# Designing a minibinder against a DUF4358 domain-containing protein

A tryptophan, with the largest side chain of any amino acid, sits just past a glycine-rich stretch of loop in the target, a DUF4358 domain-containing protein. Glycines have no side chain to shield the backbone, so this site offers both broad aromatic surface and open hydrogen-bonding groups.

Target sequence: MPVTCSWSDGGSSKPSKNVDLSAFYSTITGKYEFGMLELADSGILDQMYAGLTGVSTEQMLVYVTFMSMNNGEFGLVQVKDSKDVDTVKAVFQARIDYMVGDGNGPGGAWYPGPTEQWQNNSRIVSNGNYVMMVVHENCADIVKEFNALF

Starting binder, 72 residues: QYSRKRVERIFALREYMAEKLAKRYGNSREYQKFARLMQEAKRKLKSGISEEELRELRSEMSEAFDELYAAR

Here is the predicted structure of the unmutated complex.
């Protein structure tokens, strides 16, 4: 079997890539304006991303803003066990749902502009054990860049 | 009330963050303003205010917190 054939259709024998999520965050926030973001500690995660701190991870980088008129939010997680990918996606979806609200008054985003951003420009994607939530007007391009890491 | 619970949750989170900022950077004038306004906001919230008043209260507290957070 020729070695060159495996690079285009590589199976499970291909080594796992260790993607540096901190480097990806720096690259993306250097290209796109997110405003003032703060790396969430476990106390903030327990309040804003309930359940996330209970997941076993290799990397956990959730950047939030406390400014009322923010440009977005950015969560990057590498789980240790692939069975936890859907758990992280569910936590991220719950964050989006909270910010958007259910139509019976304002959601967590409160103002119309930020609410529309969370409603229209939020994406949750995964690749292997890596999960991203991104809220930004350029979310589609950011998703393409995330997927290109794998 | 649904909207009341959302406002209470964001107030609790911002109060938590404001206290962390005060521990790290000291008892600023922006923190003192925020803390005073938060006490007043909590009293108003208990009084069963209208949805319009709730929106105004949320916005006033958001502006006070933004000033505190930006001043850090």
């Amino acid at each position: 079997m020729p070695v060159t054939c495996s690079w285009s259709d590589g199976g499970s024998s291909k080594p796992s890539k260790n993607v540096d999520l901190s480097a990806f965050y720096s690259t993306i926030t250097g290209k796109y304006e997110f405003g003032m973001l703060e790396l969430a500690d476990s106390g903030i995660l327990d309040q804003m991303y309930a359940g996330l701190t209970g997941v076993s991870t290799e990397q956990m980088l959730v950047y939030v803003t406390f400014m009322s008129m923010n440009n977005g939010e950015f969560g990057l997680v590498q789980v240790k066990d692939s069975k936890d990918v859907d758990t992280v996606k569910a936590v991220f979806q719950a964050r989006i749902d909270y910010m958007v609200g259910d139509g019976n008054g304002p959601g967590g985003a409160w103002y119309p502009g930020p609410t529309e951003q969370w409603q229209n420009n939020s994406r949750i994607v995964s690749n292997g054990n890596y999960v991203m939530m991104v809220v930004h007007e350029n979310c589609a391009d950011i998703v393409k860049e995330f997927n290109a890491l794998f | 009330q649904y909207s009341r619970k959302r406002v209470e949750r964001i107030f609790a989170l911002r109060e938590y963050m404001a206290e962390k900022l005060a521990k790290r950077y000291g008892n600023s004038r922006e923190y003192q303003k925020f803390a005073r306004l938060m006490q007043e906001a909590k009293r108003k919230l208990k009084s069963g205010i209208s949805e319009e008043e709730l929106r105004e209260l949320r916005s006033e507290m958001s502006e006070a917190f933004d000033e505190l957070y930006a001043a850090r």

All structures and binding effects described here came from computation, not experiment. The starting binder could not be placed on the target with confidence. Each candidate was built from the best design so far and compared with it. Changes always refer to the binder.

## M17Q, S59A, S62A and Y69L

Predicted engagement of the target waned with M17Q in helix 1 and S59A, S62A and Y69L in helix 3. Neither this candidate nor its parent had a reliable placement, so contacts could not explain the difference. The starting design stayed.

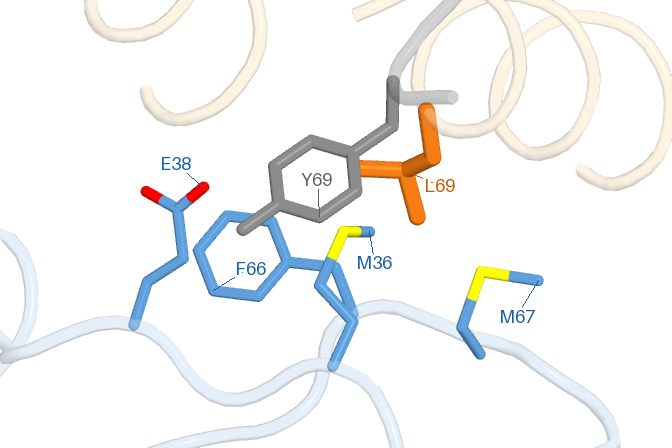
Y69L near target M36, E38, F66 and M67, with the old side chain gray, the new one orange and target residues blue. Here and below, any dashes link polar atoms that lie close in one sampled model; only those that persist from model to model count as bonds in the text.

## Y16F

Per the model, Y16F moved binding upward. The binder now had a credible placement, with F16 in helix 1 resting against the target's helical residue Q47. Removing the hydroxyl left a nonpolar ring, which may have been easier to bury there. The change was carried forward.

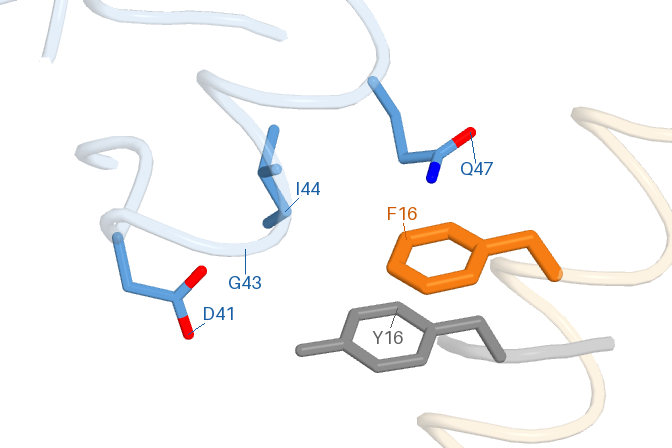
Y16F beside target D41, G43, I44 and Q47.

## R9Y, R58I, S59T and F65N

Under R9Y, R58I, S59T and F65N, predicted binding was worse, and the placement became uncertain. In helix 3, R58 had hydrogen-bonded to the backbone of target W110 and leaned on W110 and Y111, while F65 had met target F66. Isoleucine cannot form that side-chain bond, and asparagine offers little nonpolar surface. R9 and S59 had made only glancing contacts. No single culprit could be identified, and the set was dropped.

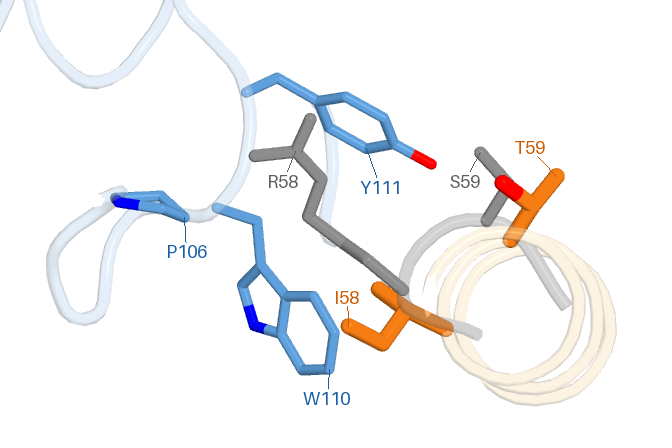
R58I and S59T near target P106, W110 and Y111.

## M61L and F65L

Modelled engagement intensified with M61L and F65L, both in helix 3. Position 61 had no lasting target contact either way, and L65 only grazed target F66. The new contacts lay in helix 1: R9 met target Y98, L21 met F66, and R14 moved its hydrogen bond from the backbone of F66 to that of G108. The helices may have settled differently. Both changes were kept.

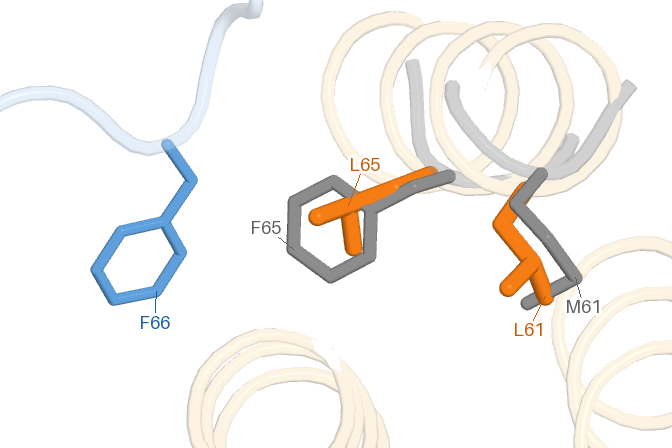
F65L and M61L with target F66.

## F16D and S62A

With F16D and S62A, computed binding fell sharply, and no dependable placement remained. The binder's F16 had covered target I44 and Q47, while S62 had hydrogen-bonded to W110 and touched Y111. A short, charged aspartate is a poor neighbor for isoleucine, which made F16D a plausible cause, though the pair was not separated. Neither change was kept.

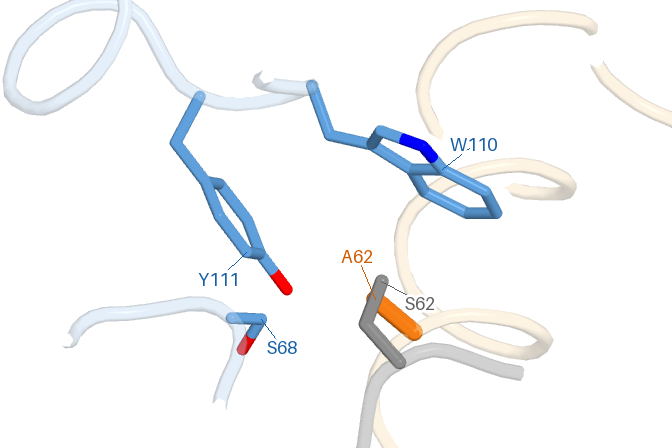
S62A near target S68, W110 and Y111.

## Y2P, I10L and S59P

Under Y2P, I10L and S59P, binding was expected to be worse. In helix 1, I10 had touched target Y98, G107, G108 and W110, whereas leucine reached only Y98 and G107. Both prolines made only faint contacts, but proline lacks a backbone NH, and P59 may have disturbed helix 3, where S62 lost its bond to W110. The candidate was discarded.

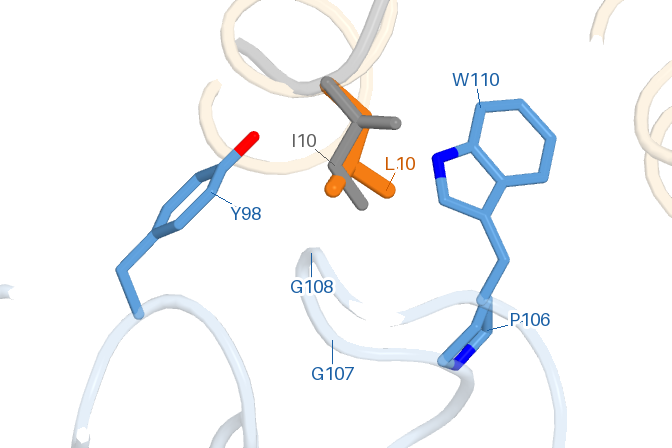
I10L among target Y98, P106, G107, G108 and W110.

## I10Q

Predicted engagement strengthened with I10Q alone. Glutamine kept contact with target Y98, G108 and W110, and added hydrogen bonds to W110 and the backbone of P106 and G107. Its amide can both donate and accept, which probably suited this open loop better than a hydrocarbon did. Elsewhere, the binder's M17 gained contact with target M48, while R58 and S62 lost their bonds to W110. This became the best design so far.

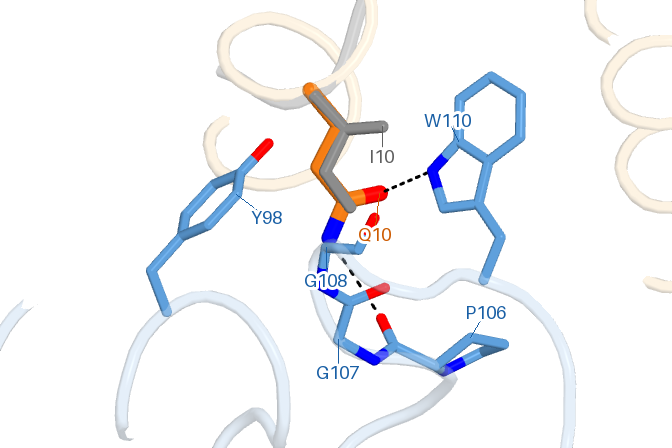
I10Q among target Y98, P106, G107, G108 and W110.

## Q10H, M17Q and R24K

Per the model, Q10H, M17Q and R24K, all in helix 1, moved binding steeply downward. H10 lost glutamine's hydrogen bonds and merely brushed target Y98 and G108, perhaps because its rigid ring could not adopt the same geometry. Q17 kept target F66 but lost M48, while K24 retained the salt bridge to E38. The binder's F11 and R14 also came away from W110. None of the changes was adopted.

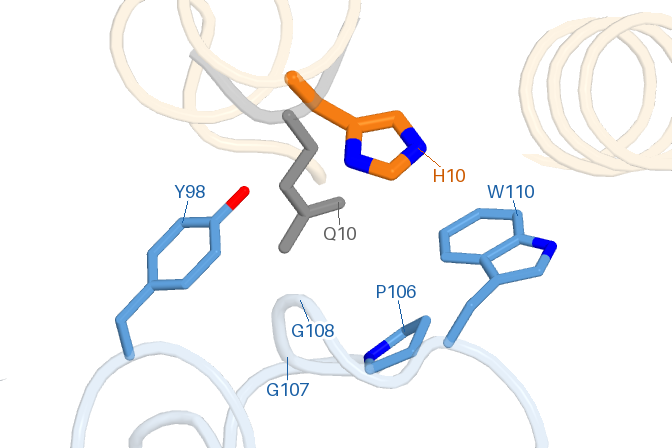
Q10H with target Y98, P106, G107, G108 and W110.

## R24K and R55L

Under R24K and R55L, predicted binding was far worse. Lysine again preserved the salt bridge to target E38, and position 55 in helix 3 had no persistent target contact before or after. The binder's Y25 lost its bond to E38, and R58 traded a bond with Y111 for one with W110. These shifts did not readily explain so large a drop. The pair was rejected.

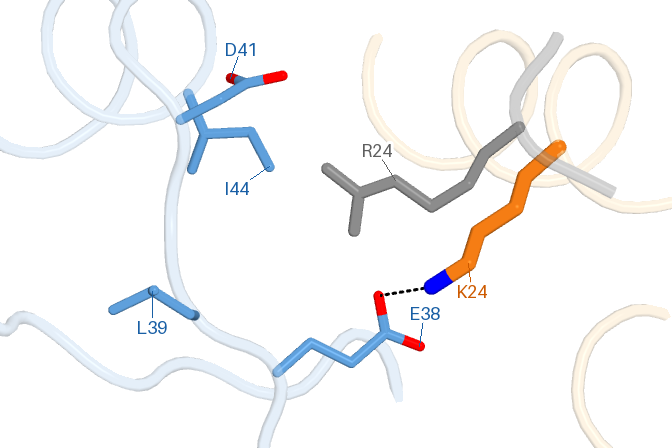
R24K near target E38, L39, D41 and I44.

## R14I, M17Y, S62L and L65I

Computed engagement weakened greatly with R14I, M17Y, S62L and L65I, leaving no trustworthy placement. The binder's R14 had bonded to the backbone of target G108, and S62 to Y111, and neither nonpolar replacement could do so. Tyrosine may also have crowded the space M17 filled against target M48 and F66. L65 had only skimmed F66. The set was dropped with the blame unresolved.

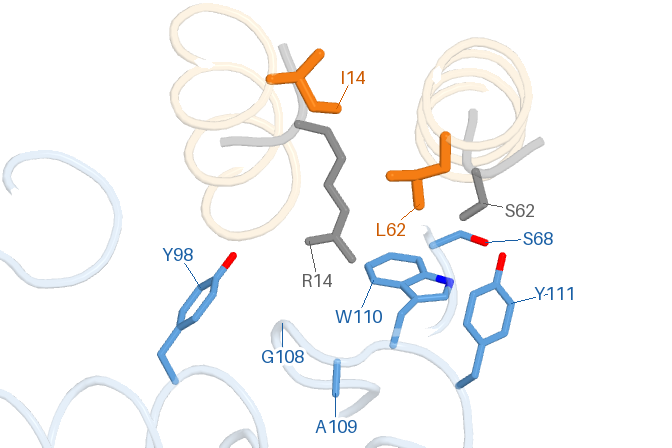
S62L and R14I near target S68, Y98, G108, A109, W110 and Y111.

## S3N

Per the model, S3N left binding about where it was. In the N-terminal loop, serine had brushed target N104, and asparagine made no lasting contact, suggesting little depended on this position. The best design so far stood.

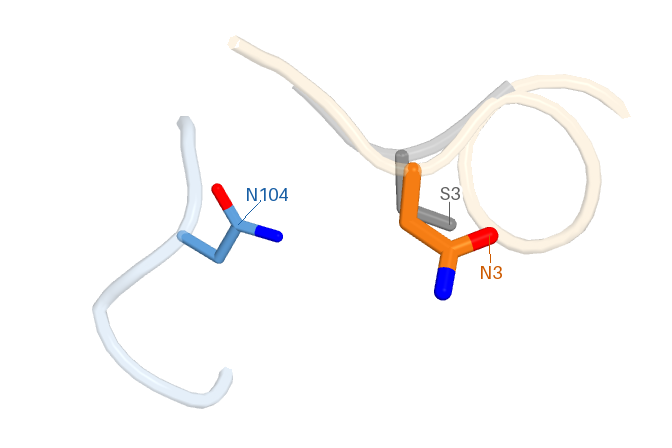
S3N near target N104.

## R6L and F16H

Under R6L and F16H in helix 1, modelled binding was much worse. R6 had formed a salt bridge with target D102 and hydrogen bonds to the backbone of N104, G105 and P106. Leucine, with neither charge nor side-chain donors, only rested on Y98. The smaller, more polar H16 kept target I44 but lost G43 and Q47. Either loss could have mattered, and both changes were discarded.

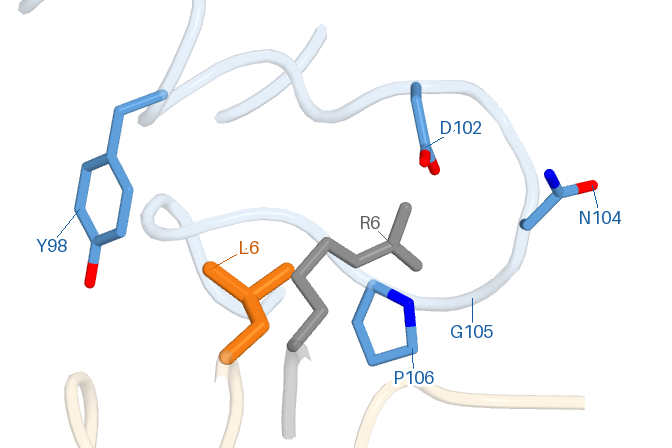
R6L with target Y98, D102, N104, G105 and P106.

## E51L

Predicted engagement collapsed with E51L, and the binder could no longer be placed reliably. E51, in helix 3, had made no sustained target contact, so the interface offered no explanation. Glutamate may have helped the binder hold its own shape. It was retained.

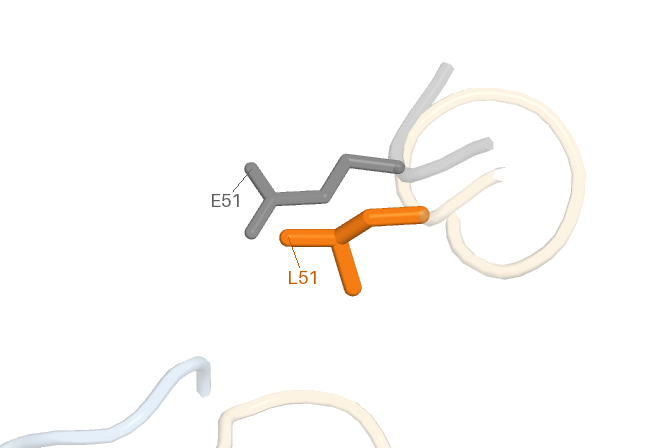
E51L laid onto the earlier design's pose, with no target residue close enough to draw.

## S3N, K20Y and S62A

With S3N, K20Y and S62A, computed binding rose. In helix 1, Y20 gave up lysine's salt bridge to target D41 but spanned I44 and F66, a nonpolar patch likely to suit a ring. A62 lost serine's bond to Y111 but nestled against both W110 and Y111. S3N had been roughly neutral alone, pointing to the other two without separating them. All three were carried forward.

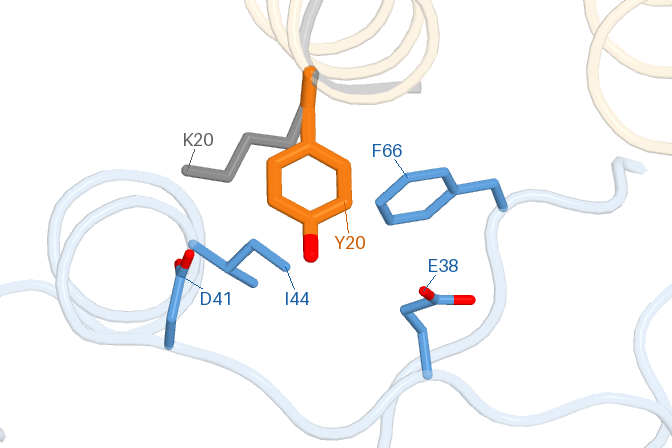
K20Y beside target E38, D41, I44 and F66.

## R14N

Under R14N, predicted binding was worse. From helix 1, arginine had lain against target W110 and hydrogen-bonded to Y98 and the G108 backbone. Asparagine held none of these contacts, and the binder's Q10 also lost W110. Polarity without reach was apparently insufficient, so R14 stayed.

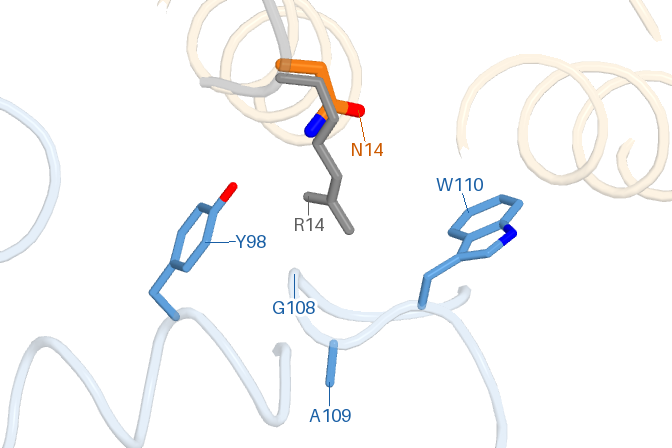
R14N near target Y98, G108, A109 and W110.

## S47K and L65F

Modelled engagement persisted almost unchanged with S47K and L65F. Position 47 in helix 2 stayed clear of the target, while F65 restored fuller contact with target F66. The binder's R14 gained bonds to S68 and the F66 backbone but lost Y98, and Q10 lost W110. Gains and losses may have cancelled, and the pair was not kept.

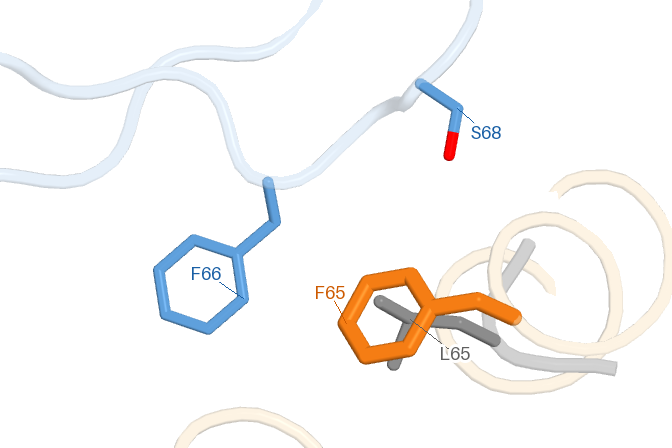
L65F near target F66 and S68.

## E19N, N27K, R58A and L65F

Per the model, E19N, N27K, R58A and L65F moved binding upward. Positions 19, in helix 1, and 27, in a loop, made no lasting target contact. A58 still touched target P106 and W110, so arginine's length seemed unnecessary there, and F65 again settled against F66. The binder's R6 and Q10 gained bonds to the backbone of P106 and G108 respectively, although Q10 lost W110 and R14 lost its bond to Y98. No change could be credited alone, and all were kept.

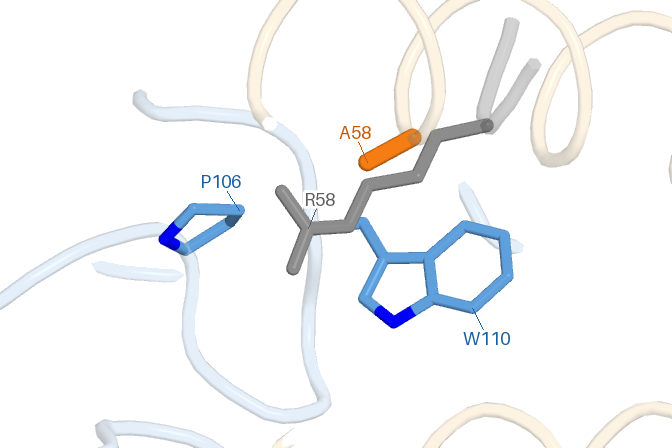
R58A beside target P106 and W110.

## The final design

This last candidate was the best overall, with a confidently modelled interface and far better predicted binding than the start.

Final sequence: QYNRKRVERQFALREFMANYLAKRYGKSREYQKFARLMQEAKRKLKSGISEEELRELASELAEAFDELYAAR

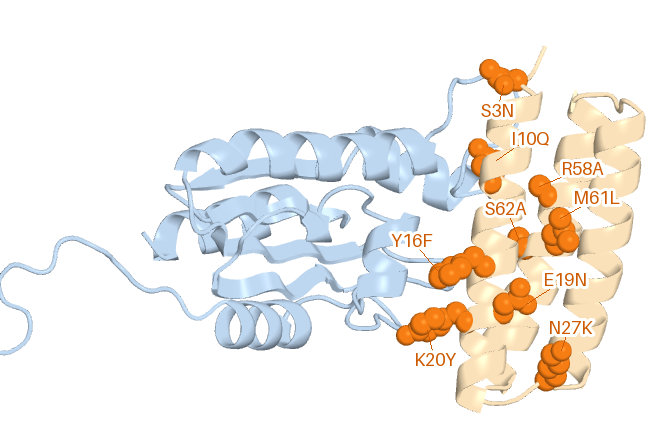
The final complex, with the target pale blue, the binder pale orange and side chains that differ from the start as orange spheres.

## What this target wants from a binder

The predictions favored long polar side chains facing the target's glycine-rich loop. Binder R6 paired with D102, Q10 bonded to the backbone from P106 to G108, and R14 lay against W110 while bonding to S68 and the F66 backbone. The single changes at positions 10 and 14 gave the clearest evidence.

Around these, the models favored nonpolar surface: binder F16 against target Q47, L13 and M17 against M48, and Y20, L21 and F65 against F66, although leucine also served at 65. Binder F11, L61 and the small A58 and A62 surrounded target W110. Polar contacts completed the interface, with binder R24, Y69 and R72 meeting target E38, and D66 bonding to S68 and the M69 backbone.

The predictions disfavored shortening R14 and replacing E51 with leucine. That glutamate bonded to the target's G105 backbone in the final model, but mattered even when no contact was evident. More tentatively, since these changes came in groups, they argued against leucine at 6, leucine or histidine at 10, aspartate or histidine at 16, proline within helix 3, and lysine at 24 even with its salt bridge intact.